Target, cysteine dioxygenase from Paenibacillus: MNLLQLIEQHFGGLKKPTLNELRAGLEALSLTRDKISPYVTEPERLAYGRHVLLRTADVEVVVIHLPGHSKTAIHDHGSSIGCARVIEGEMLNVWYELDRGGYPEPFMAAPVTGGECMYAPRGQIHEMRNEHEERIVSLHVYSPPLTGTKAYLPYREVLDFVI

Starting design, a 120-residue nanobody: QVQLQESGGGLVQPGGSLRLSCAASGFKFSKYSFNWVRQAPEKGLEWVSAIGPDEGSGYYKDSVKGRFTVSRDNAKNTLYLQMNSLKPEDAAQYYCAKFDKNGLFWSFYRGQGTQVTVSS

Modelled complex:
Amino acid sequence: MNLLQLIEQHFGGLKKPTLNELRAGLEALSLTRDKISPYVTEPERLAYGRHVLLRTADVEVVVIHLPGHSKTAIHDHGSSIGCARVIEGEMLNVWYELDRGGYPEPFMAAPVTGGECMYAPRGQIHEMRNEHEERIVSLHVYSPPLTGTKAYLPYREVLDFVI
Amino acid sequence: QVQLQESGGGLVQPGGSLRLSCAASGFKFSKYSFNWVRQAPEKGLEWVSAIGPDEGSGYYKDSVKGRFTVSRDNAKNTLYLQMNSLKPEDAAQYYCAKFDKNGLFWSFYRGQGTQVTVSS
């Protein structure tokens, strides 16, 4: 059974899934590097590769590729919840809160390694970093499908433009 | 019952050094990653460093990279933060935090903290 068939089997029938159901689906997948490699894409418009494998009314499943020493923008997931499973590499997940001026400040971080999952509860603002040479490959599921995500700039970077 | 107890804070001059410790009990220490976080008066909680379950490399907020070193001793259930070249902006209450990434809930447990004061 190929990856697309496995994804459909575990996620295609979900209706308004909980975070636990999303995690259970990711953990139930028998993922190997060989199965996921054909779906890994290189960055083009984004700082990372992004390849949607499934989109239904209730879920969106995507492969993310962070090349060595790359990072995402600081962003949220709109009204969606999510779960991700790291397949290759070691990801640093950094969580943010907004200060009084609406600028993101990091308040917590955790490394996530092969086979481990991370949660994206509703309203989470975060950044994924690859601080190593080896690429990161991860599989993400969101519910509902992602819309209306926002990106945030640190105050320091905004100052650089204003001067 | 999860318990975390920070120690090693104090008064130091700019450019000085301190070593913070965090003694942990009530859970399997070696299974978890940890953060050092800090809070200055009238500010929110600020992430300083993180370390995974292994006694390997740490991760750092850019402003402390090269000055601070996080480490852990899994045999002693203890987390450390070596702080060198301290600056006035490093003055804060410092906490170690255990993050629960395996549950449905993002949550962390921290102790009461240890105060770091940097003054001339």

The site centers on the target strand running from E105 to V112, together with nearby L92, V94 and W95. The binder lays framework W47 across this surface and pairs its backbone with that of target P106, while binder K65 and K101 form salt bridges with target E131 and E116, respectively. All structures and binding effects here are computed, and none is measured. Numbering is sequential along each chain and follows no antibody scheme. Each design modifies the incumbent, the best design so far.

Y59N replaces a CDR2 tyrosine that hydrogen-bonds to target E90 and H132 and rests against L92 and E131. Incorporating it is predicted to reduce affinity sharply. No reliable pose emerges, plausibly because asparagine is too short to reach those polar partners and has no ring to cover the leucine.

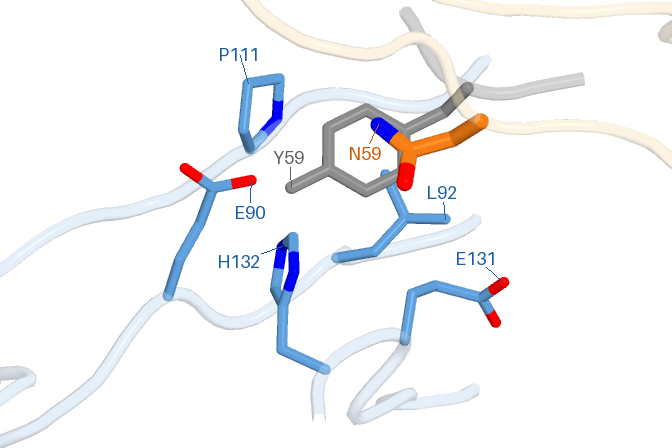
Y59N is shown with the old side chain in gray, the new one in orange, and target E90, L92, P111, E131 and H132 in blue. The close-ups each come from a single predicted structure, whose polar contacts are dashed; only those that persist from model to model count as bonds in the text.

Consider N35V, which replaces a CDR1 asparagine hydrogen-bonded to the backbone of target A109. It greatly worsens predicted binding and leaves the pose uncertain. Valine cannot make that bond, so a backbone polar group on the target is probably left without a partner.

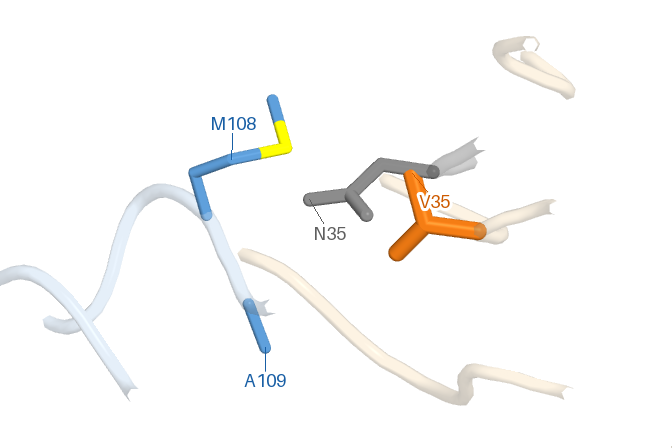
N35V is shown beside target M108 and A109.

G52L adds a side chain to a CDR2 glycine that only grazes target P111. Relative to the incumbent, it seems to strongly disfavor the modelled complex. The binder cannot be placed with confidence; leucine may need more room than is available, or the loop may need glycine's backbone freedom.

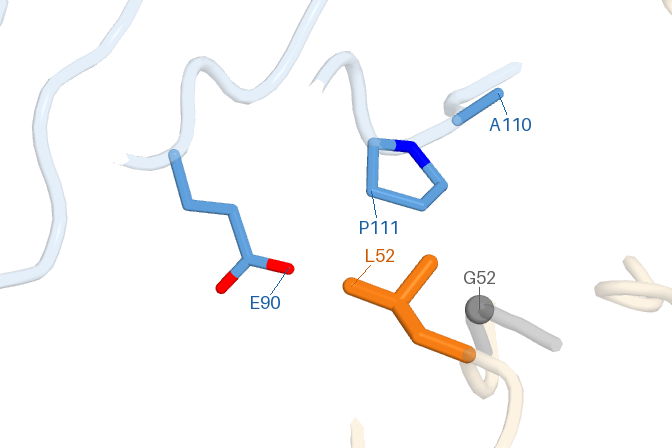
G52L is shown with target E90, A110 and P111.

Y59T returns to the tyrosine that links target E90 and H132. If it is introduced, binding is expected to weaken severely. There is no dependable pose, suggesting that a hydroxyl close to the backbone cannot stand in for one at the tip of an aromatic ring.

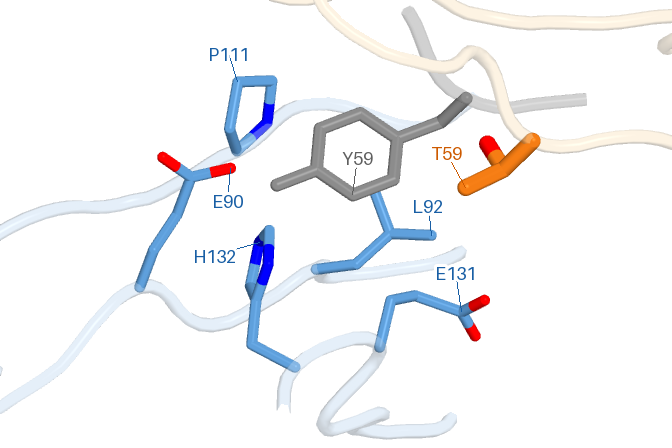
Y59T appears among target E90, L92, P111, E131 and H132.

W106R replaces a CDR3 tryptophan lying against target F107. Swapped into the incumbent, it leaves predicted binding about the same and is not kept. The arginine forms a salt bridge with target E97, binder F105 picks up target W95, and binder L104 leaves target L19. These gains and losses may simply cancel.

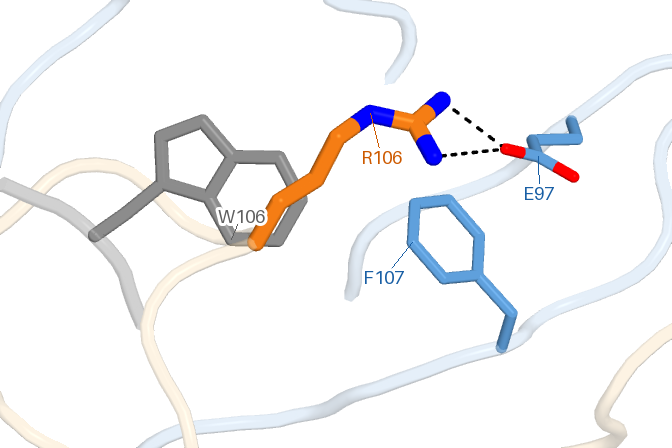
W106R is shown with target E97 and F107, the old binder laid onto the new pose.

Y59R puts a positive charge in place of the tyrosine contacting target E90, L92, E131 and H132. Incorporating it should, by prediction, reduce affinity greatly. No trustworthy pose results, despite the neighboring glutamates. Length and complementary charge apparently do not replace a rigid ring with a well-placed hydroxyl.

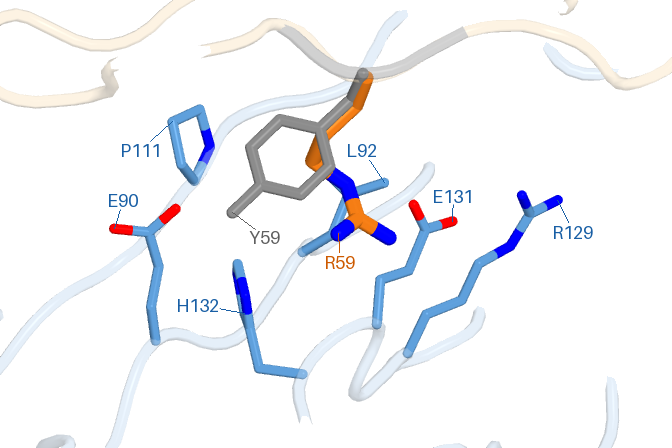
Y59R is laid onto the earlier pose, near target E90, L92, R129, E131 and H132.

Consider W106P, another replacement for the tryptophan on target F107. It improves predicted binding by a large margin and becomes the incumbent. The proline sits against target W95 and M108, and binder F105 now reaches target P121. Proline restricts the backbone, so it may hold CDR3 in a shape that suits this hydrophobic patch.

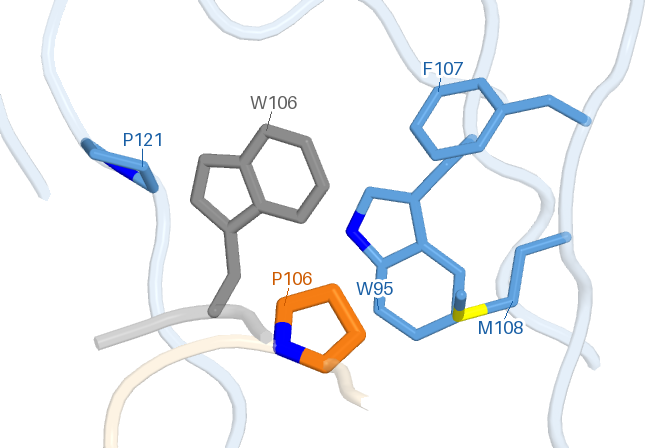
W106P is shown with target W95, F107, M108 and P121.

S107I changes the adjacent CDR3 serine, which just brushes target M108. Relative to the incumbent, it seems to disfavor the computed complex and is dropped. The isoleucine finds no lasting target contact, so the contacts offer little explanation; its branched side chain may disturb the loop.

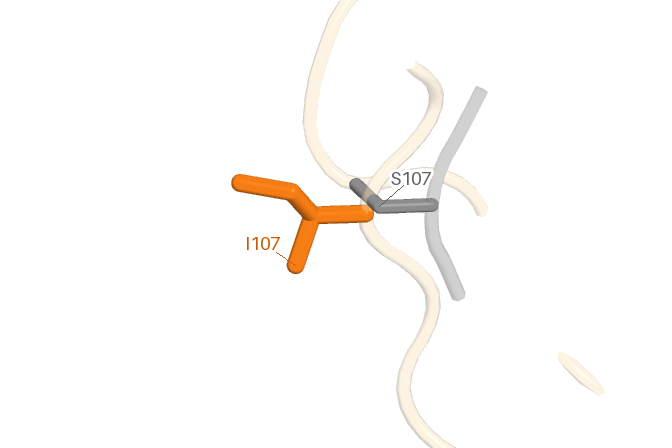
S107I is shown with no target residue close enough to draw.

L104E replaces a CDR3 leucine that now leans on target Y119. If it is introduced, binding is predicted to weaken, so leucine stays. The glutamate touches target L19 and Y119 and hydrogen-bonds to N20, while binder F99 loses target W95. Partly burying a charge may cost more than the new bond returns.

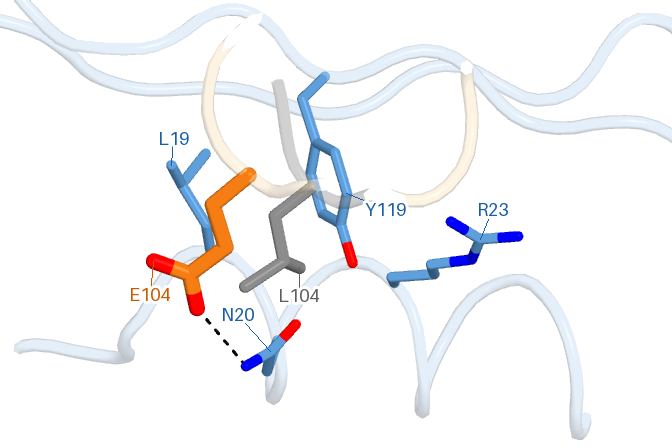
L104E appears beside target L19, N20, R23 and Y119.

K31D reverses the charge of a CDR1 residue with no persistent target contact. Swapped into the incumbent, it does not appreciably alter modelled binding and is set aside. Binder W47 gains contact with target L92, but the aspartate itself stays unengaged, which probably explains the tolerance.

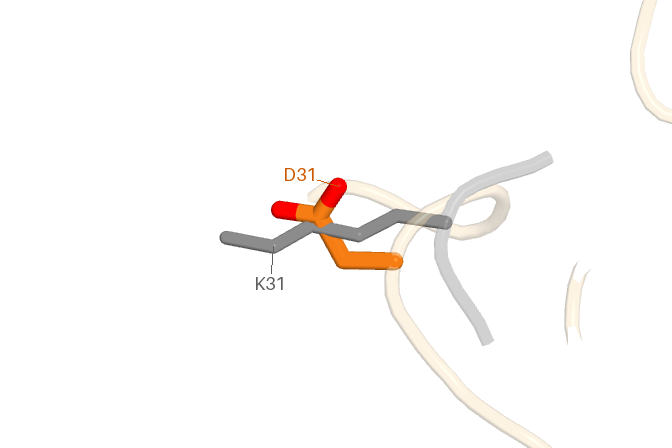
K31D is shown with no target residue within drawing range.

L104H again replaces the leucine against target Y119. Incorporating it is expected to leave affinity roughly unchanged, and the incumbent stands. Histidine makes the same contacts as glutamate, with target L19, N20 and Y119. Binder F99 again loses target W95, while binder W47 gains target L92. The comparison suggests that glutamate's charge, more than its polarity, is the liability.

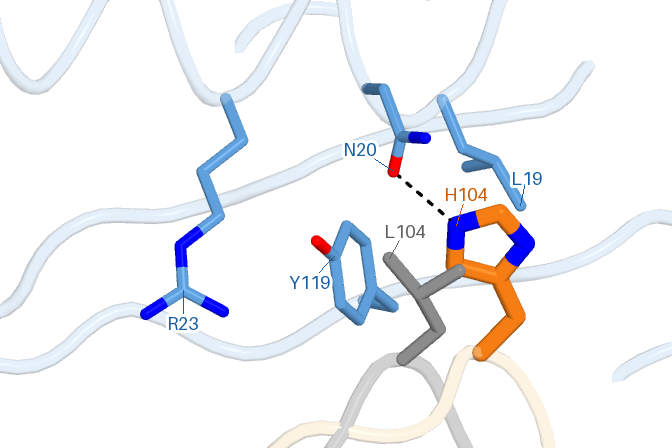
L104H appears beside target L19, N20, R23 and Y119.

Consider P106I, which replaces the binder proline resting on target W95 and M108. Predicted binding becomes much worse. Isoleucine touches the same two residues, but binder A50 loses target A109 and binder F99 loses target W95. This supports the inference that proline contributes loop geometry beyond hydrophobic contact.

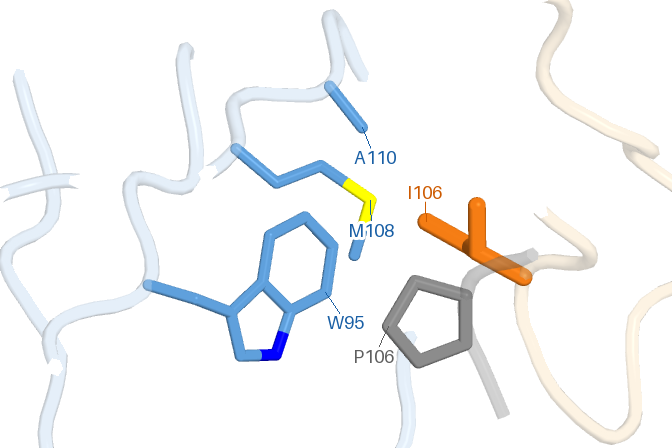
P106I is shown with target W95, M108 and A110.

N35L revisits the asparagine bonded to the backbone of target A109. Relative to the incumbent, it is predicted to strongly disfavor complex formation. No convincing pose is found. Leucine is close to asparagine in size yet fares like valine, pointing to the missing hydrogen bond as the likely cause.

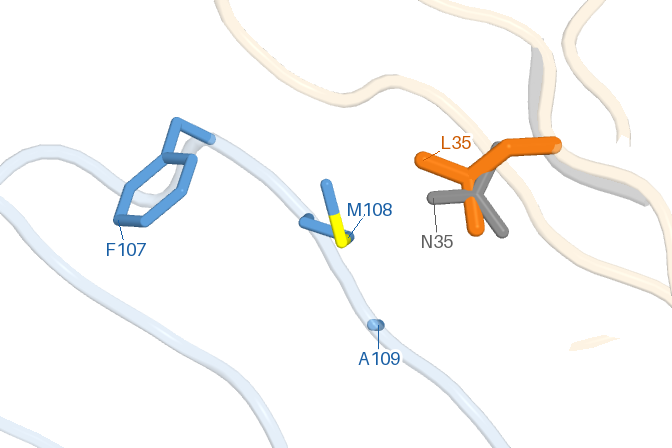
N35L is laid onto the earlier pose, beside target F107, M108 and A109.

G103W enlarges a CDR3 glycine in marginal contact with target Y119. If it is introduced, computed binding stays about the same, so it is not carried forward. The tryptophan settles against target Y119 while binder F105 loses target P121, apparently an even trade.

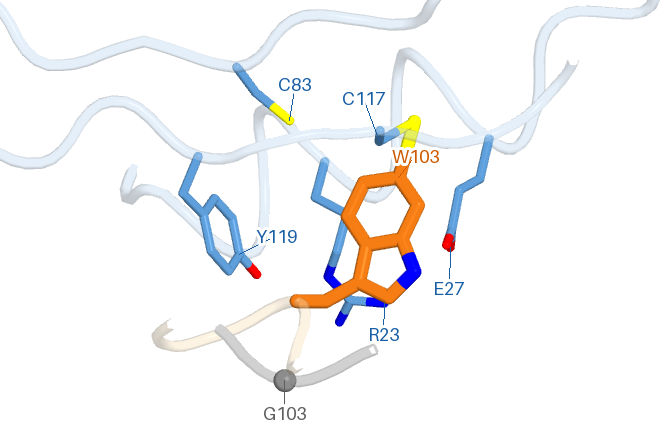
G103W is shown among target R23, E27, C83, C117 and Y119.

F99V shrinks a CDR3 phenylalanine touching target W95, M108 and A110. Swapped into the incumbent, it boosts predicted binding and is kept alongside W106P. Valine retains only target M108, and binder K101 gains contact with target V112. The smaller side chain may let the loop settle more comfortably along the strand.

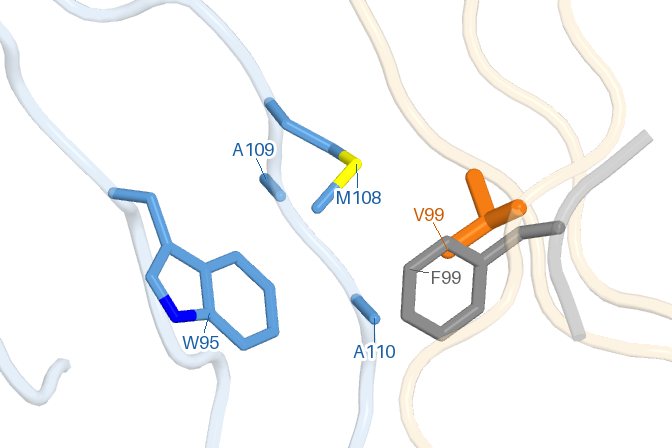
F99V is shown with target W95, M108, A109 and A110.

G52L, now on the W106P+F99V background, again replaces the glycine skimming target P111. Incorporating it is predicted to reduce affinity greatly. Leucine does contact target P111, as does binder K101, and binder K61 gains a salt bridge with target E105. However, binder A50 loses target A109 and binder Y59 loses target P111, suggesting that the added bulk displaces its CDR2 neighbors.

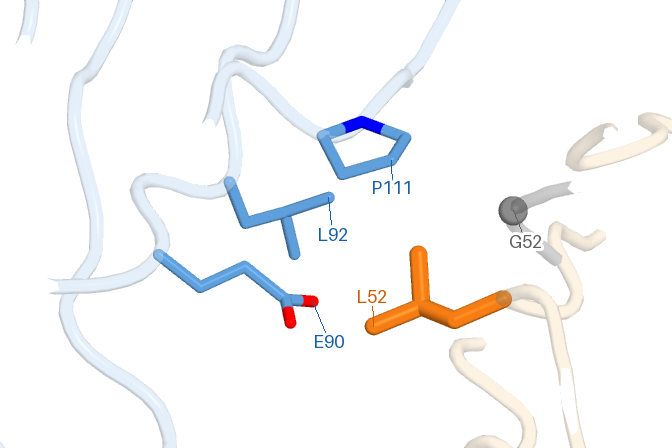
G52L is shown with target E90, L92 and P111.

The best design overall is F99V+W106P, with a confidently modelled interface and far better predicted binding than the start: QVQLQESGGGLVQPGGSLRLSCAASGFKFSKYSFNWVRQAPEKGLEWVSAIGPDEGSGYYKDSVKGRFTVSRDNAKNTLYLQMNSLKPEDAAQYYCAKVDKNGLFPSFYRGQGTQVTVSS

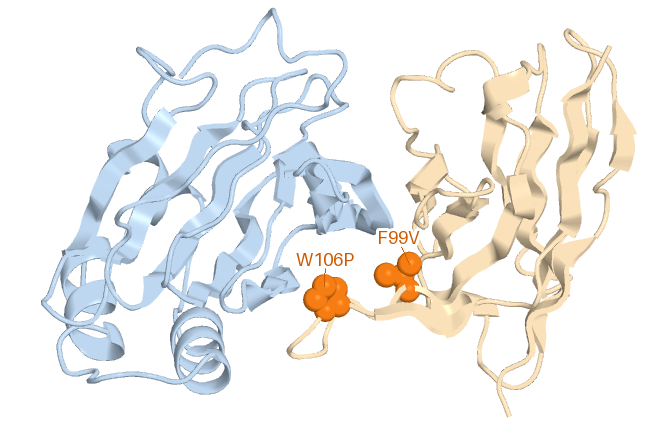
The final complex is shown with the target in pale blue, the binder in pale orange, and the F99V+W106P side chains as orange spheres.

The predictions favor a binder that meets the target's exposed strand with both hydrogen bonds and hydrophobic packing. They favor asparagine at binder 35 for the backbone of target A109, tyrosine at 59 for target E90, L92 and H132, and glycine at 52 beside target P111. Binder W47 supplies broad packing, and binder D62, K65 and K101 form salt bridges with target R129, E131 and E116, respectively, though no replacement tests these four.

In CDR3, the predictions favor proline at 106 and a compact hydrophobic valine at 99, both against target M108. Binder 104 accepts leucine or histidine, while tryptophan at 103 and aspartate at 31 bring no clear gain. They argue against aliphatic replacements at 35, bulk at 52, giving up the tyrosine at 59, glutamate at 104, and isoleucine at 106 or 107.